The target is a NUDIX hydrolase from the Microgenomates group.

Target sequence: MKQINQKVVVGGVIVHDNKVLIVQRASDEEAYPDLWEVPSGKKESLEKVTNAVLREVKEETGLTAEIIKMIDVFNFSVEKSDEIRDVTQINFLLKLVDNSEVKLSNEHQNFAWITKDEINNYNLSEETKSAITKAFI

Starting minibinder sequence: MRRFFYRYEEELDEEMLEHLREYEKTVNKIEDEEIREESLEAFVMFLLGFISLETFAQRLLELGMDIPPEIDADTLDIADENQEERQRRRR

Structure prediction before any mutation:
Amino acid sequence: MKQINQKVVVGGVIVHDNKVLIVQRASDEEAYPDLWEVPSGKKESLEKVTNAVLREVKEETGLTAEIIKMIDVFNFSVEKSDEIRDVTQINFLLKLVDNSEVKLSNEHQNFAWITKDEINNYNLSEETKSAITKAFI
Amino acid sequence: MRRFFYRYEEELDEEMLEHLREYEKTVNKIEDEEIREESLEAFVMFLLGFISLETFAQRLLELGMDIPPEIDADTLDIADENQEERQRRRR
């Protein structure tokens, strides 16, 4: 029987020039390969949630951002070969503090800056679409 | 007056009360009074540093809220500072 591990994941909905950044998961990911998402990652032990989202954004995209607000929270589970992860994801609306270009880490294969009308052109989860939509309100 | 409020009213300064009023505008759209009251209490506990942001988020999910309230950056900063202050006092 697989062990259930609880995790907190932080996601960043980055707004720049009336567009939102989405990134595509690498093809070799164990869970959800090729899925489009917002920059996101696990909070580390003893790390503040707000520090985690800014760190993950910097690590995954090279961008420096600041928090505008927390915009939603949702749960999901991921079955992996040796565990089940019970995830609470907390999303933040972010804005860029500089005009840096995106530099993806190896965790993602592609990125796009999308408008509201382009949301349904990408393979995004319903929860992620909901979070992105809140950036255009 | 809400039941939880008199429990914490002397700890809430004017800045915190302003953030509570903004949060209340969001949750007042919720029809279920019990969910509204529990959400407001969770927010006050978060703002005062009794519970972490992740605990607060999990409480909202347990309440089954359809539209989670938005928490602005100033509110997050206040809660973080209060949580850090409580931890320092326990050392």

Every structure and binding effect described here is computed, and none has been measured.

The first mutant combines Q58E and I71V, and comes out ahead of the starting design in the prediction. In the binder's fourth helix, Q58 packs against target T88, whereas the glutamate only grazes it. At binder loop position 71, the smaller valine preserves both the backbone hydrogen bond and the packing with target M70. Nearby, binder I67 gains contact with target M70, I71 and D72, while binder A73 loses its packing on target I67. The loop may settle more closely against the target strand, but neither mutation can be credited alone. Both are kept, and this mutant becomes the baseline.

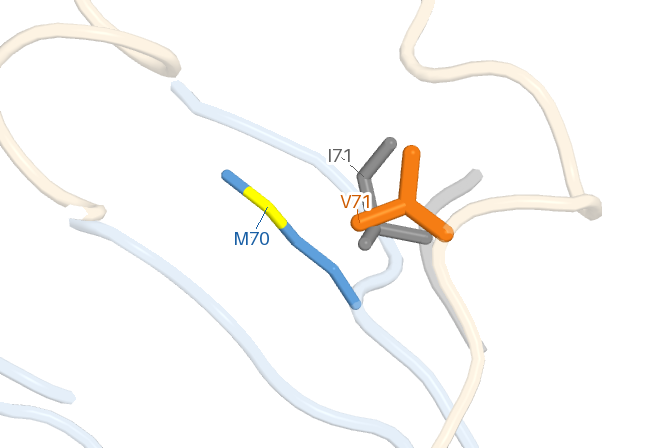
I71V beside target M70, with the old side chain in gray, the new one in orange and target residues in blue. Dashes in these pictures mark polar contacts in a single prediction; only those that persist from model to model count as bonds in the text.

For E70D, in the same binder loop, the predicted effect is negative. The mutation keeps the charge and shortens the side chain, but neither the baseline glutamate nor the aspartate holds a steady contact with the target. The contacts do not explain the loss, and E70 stays.

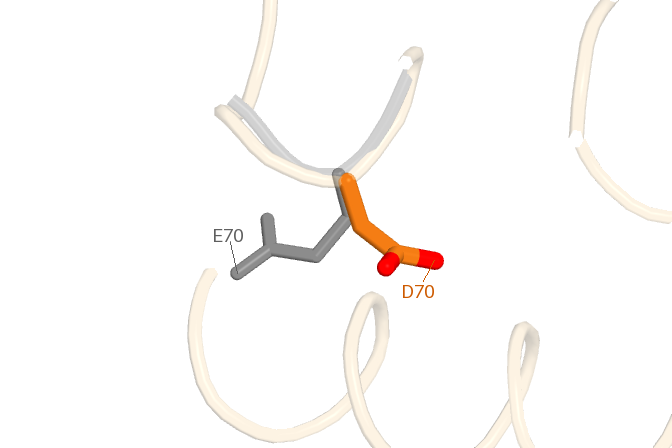
E70D, with no target residue near enough to be drawn.

Pairing R7S with P68M leaves predicted affinity about the same. Position 7, in the binder's first helix, makes no lasting target contact with either side chain. In the loop, methionine packs on target D72, where proline had no stable partner. Binder E70 also gains a salt bridge to target K69, and binder L61 trades target N75 for T88, but binder L53 and I67 both lose target M70. These gains and losses may cancel, and the baseline stands.

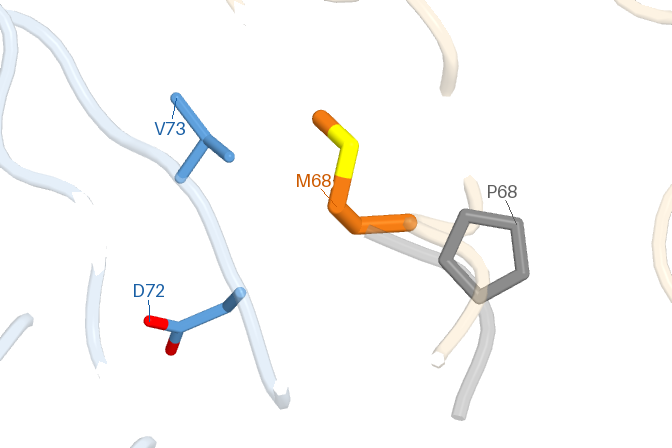
P68M near target D72 and V73, with the old binder laid onto the new pose.

D80E is expected to reduce affinity. From the binder's fifth helix, D80 packs against target K48 and forms a salt bridge with it, while the longer glutamate hardly reaches that lysine at all. Other contacts shift too: binder F56 gains target M70, for example, while binder I67 loses target M70 and I71. Since the charge is unchanged, the likely lesson is geometric, with aspartate placing its carboxylate at a better distance. D80 is retained.

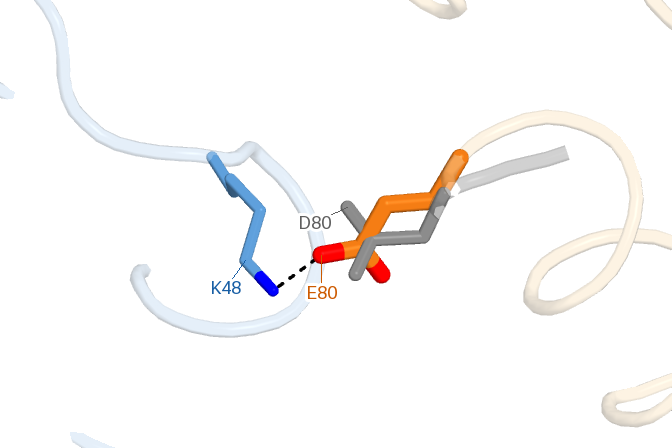
D80E next to target K48.

A57L is strongly disfavored by the calculation. In the baseline, this alanine of the fourth helix rests on target V73 and I90. The leucine mutant yields no reliable bound structure, so its contacts cannot be read. The helix probably lies too close to the target strands here to accommodate a larger side chain, even a hydrophobic one, and the alanine remains.

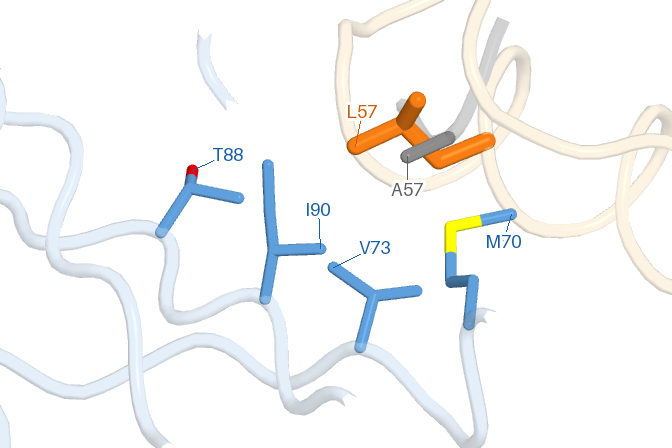
A57L among target M70, V73, T88 and I90.

On its own, P68M makes no appreciable difference to the prediction. The methionine merely brushes target V73 and K134. Binder E70 again pairs with target K69 and binder L61 reaches target T88, but binder I67 gives up target M70, I71 and D72. With or without R7S, methionine seems to rearrange the loop's contacts for no net benefit, and it is not adopted.

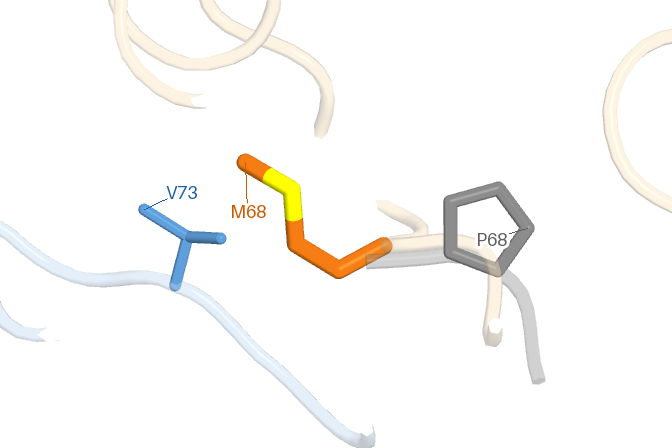
P68M near target V73, with the old binder laid onto the new pose.

Y8H is likewise neutral in the calculation. Neither aromatic ring at this position in the binder's first helix engages the target steadily, which fits the lack of an effect. The baseline keeps its tyrosine.

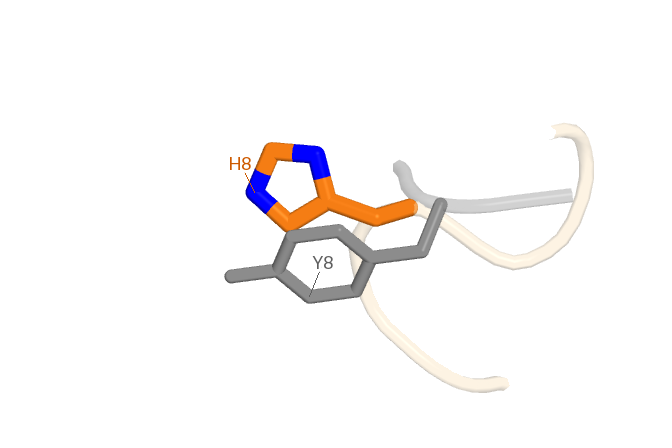
Y8H, with no target residue within drawing range.

L76F is predicted to boost binding. In the baseline, this leucine of the fifth helix packs only on target F92. Phenylalanine keeps that contact and extends to target T50, I67, K69 and M70. Elsewhere, binder A57 gains target M70 and binder D72 gains target K69, while binder L61 loses target N75. The broad ring appears to fill a largely nonpolar hollow, lined in part by the aliphatic stem of the lysine, that leucine only partly occupies. L76F joins Q58E and I71V in the new baseline.

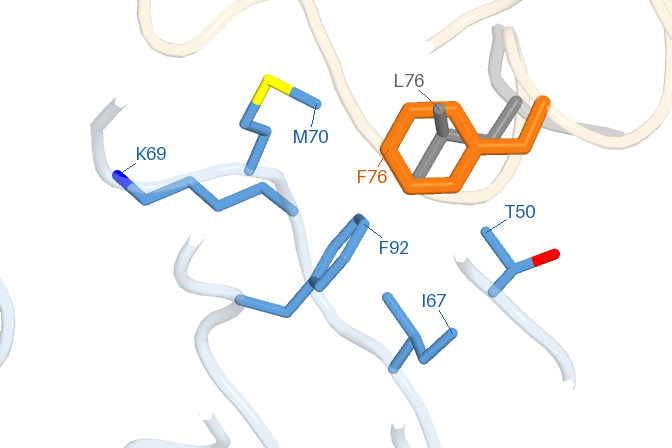
L76F surrounded by target T50, I67, K69, M70 and F92.

The mutant carrying E54V and I67F comes out far behind in the prediction, with no dependable placement on the target. In the baseline, E54 of the fourth helix only skims target K43, V49 and I90, whereas binder I67 lies along target M70, I71, D72 and V73. A rigid ring might crowd that close fit, and valine is a poorer helix former than glutamate, but the two effects cannot be separated. Neither mutation is kept.

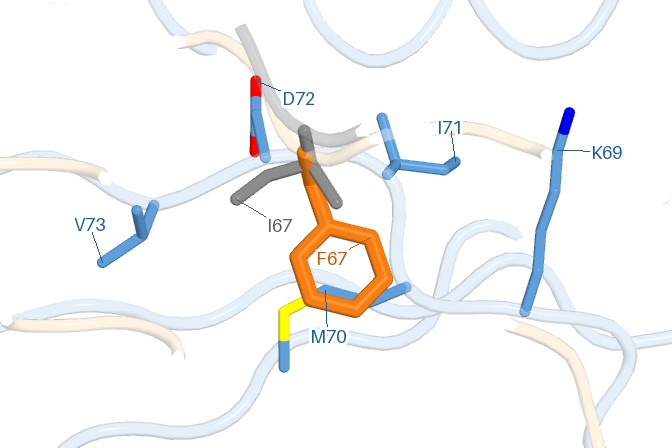
I67F beside target K69, M70, I71, D72 and V73, with the mutant laid onto the earlier design's pose.

With E54R, predicted affinity is essentially unchanged. Where glutamate made only glancing contacts, arginine packs on target V8 and I90, but it also brings a positive charge close to target K43. The added packing may be offset by repulsion. E54 stays, although the tolerance of a charge reversal suggests that its negative charge is not essential.

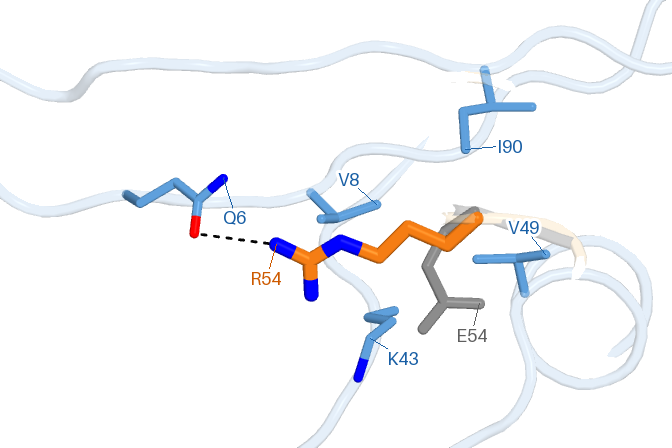
E54R near target Q6, V8, K43, V49 and I90.

The calculation disfavors E33P. This position in the binder's third helix has no persistent target contact before or after, so the interface offers no explanation. Proline lacks an amide hydrogen and restricts the backbone, and it may disturb the binder's own fold. The mutation is dropped.

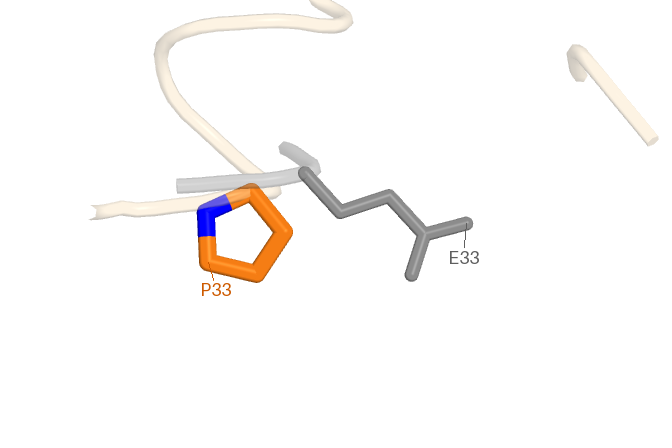
E33P, with no target residue close enough to show.

L61Q is predicted to diminish binding. The leucine, in the fourth helix, packs on target V73 and F74. Glutamine replaces that packing with a hydrogen bond to target N75, and binder A57 loses target V73 as well. A polar contact that must compete with water seems a poor exchange for covering this nonpolar surface, so L61 is retained.

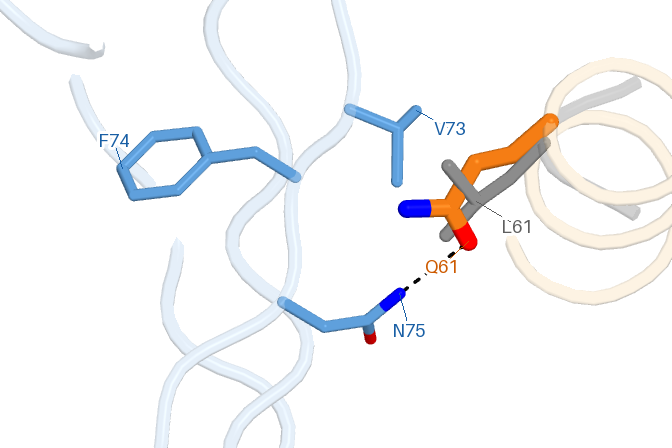
L61Q beside target V73, F74 and N75.

When E54S is combined with F76Y, the predicted effect is strongly negative, and no trustworthy complex emerges. Serine shortens a side chain that had only marginal contacts, and it supports a helix less well. Tyrosine adds a hydroxyl to the ring that sits among target T50, I67, K69, M70 and F92. Burying that hydroxyl without a partner could be costly, but a contribution from E54S cannot be excluded. The baseline is unchanged.

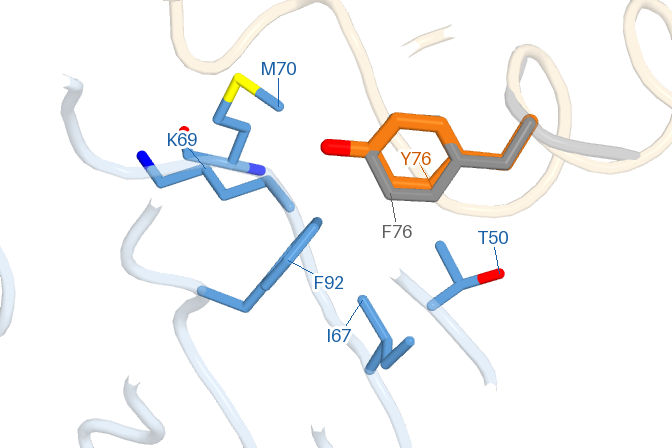
F76Y among target T50, I67, K69, M70 and F92, with the mutant laid onto the earlier design's pose.

E10D comes out behind in the prediction. Neither acid at this site in the binder's first helix makes steady contact with the target, leaving the result unexplained by contacts. Aspartate's lower helix propensity is one possible cause. E10 stays.

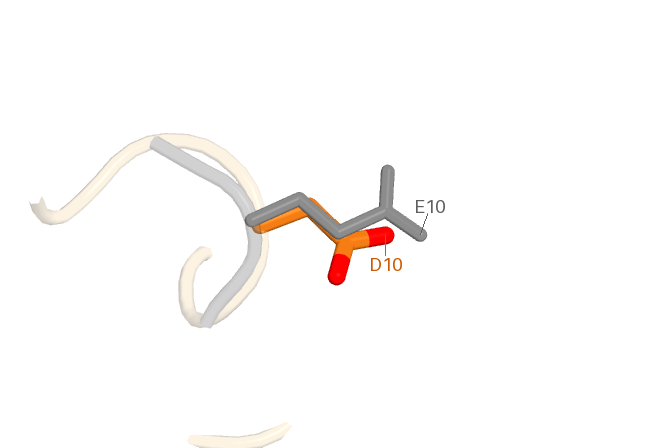
E10D, with no target residue in range to be drawn.

L53W is expected to reduce affinity sharply. From the fourth helix, the leucine fits against target V49, M70 and F92, the latter two also being partners of binder F76. With tryptophan, the calculation finds no convincing binding mode. The indole is probably too bulky for a space that is already well filled, and the leucine is kept.

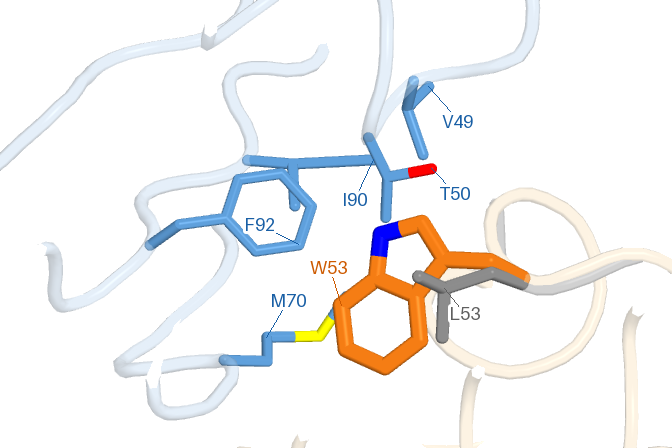
L53W among target V49, T50, M70, I90 and F92, with the mutant laid onto the earlier design's pose.

For P69W, the predicted effect is negative. The binder's loop proline makes only faint contact with target K69, while tryptophan packs on both K69 and L93 of the target. The added contact does not account for the loss. Proline may help hold the loop in shape between binder I67 and V71, and it is left in place.

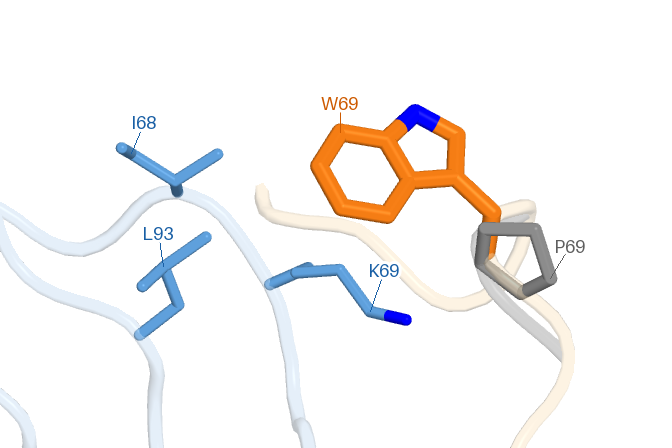
P69W near target I68, K69 and L93.

The best design overall carries Q58E, I71V and L76F. It comes out far ahead of the starting design in the prediction, and its interface is modelled with confidence.

Final minibinder sequence: MRRFFYRYEEELDEEMLEHLREYEKTVNKIEDEEIREESLEAFVMFLLGFISLETFAERLLELGMDIPPEVDADTFDIADENQEERQRRRR

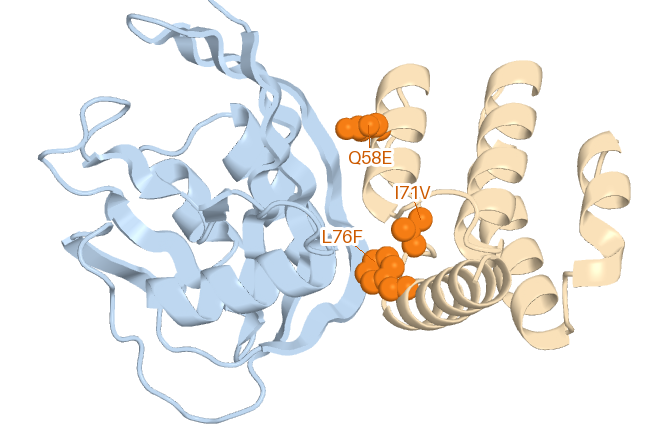
The whole final complex, with the target in pale blue, the binder in pale orange and side chains that differ from the start as orange spheres.

Against this target, the predictions favor closely fitted nonpolar side chains over the surface around target V49, M70, V73, F74 and F92. On the binder, that means leucine at 53 and 61, a small alanine at 57, and phenylalanine at 76, where there appears to be room for a ring. Binder I67 lies along the target strand, and the backbones of binder V71 and A73 hydrogen-bond to target M70 and I68, respectively. At the edge, binder D80 and E84 form salt bridges with target K48, with the shorter acid preferred at 80.

The predictions disfavor added bulk at binder positions 53 and 57, polar glutamine at 61, and tryptophan in place of the loop proline at 69. I67F and F76Y warrant caution, though each was tested only alongside a mutation at 54. Positions without steady target contact are not necessarily free to vary: Y8H and P68M are tolerated, but E10D, E33P and E70D are all expected to reduce affinity.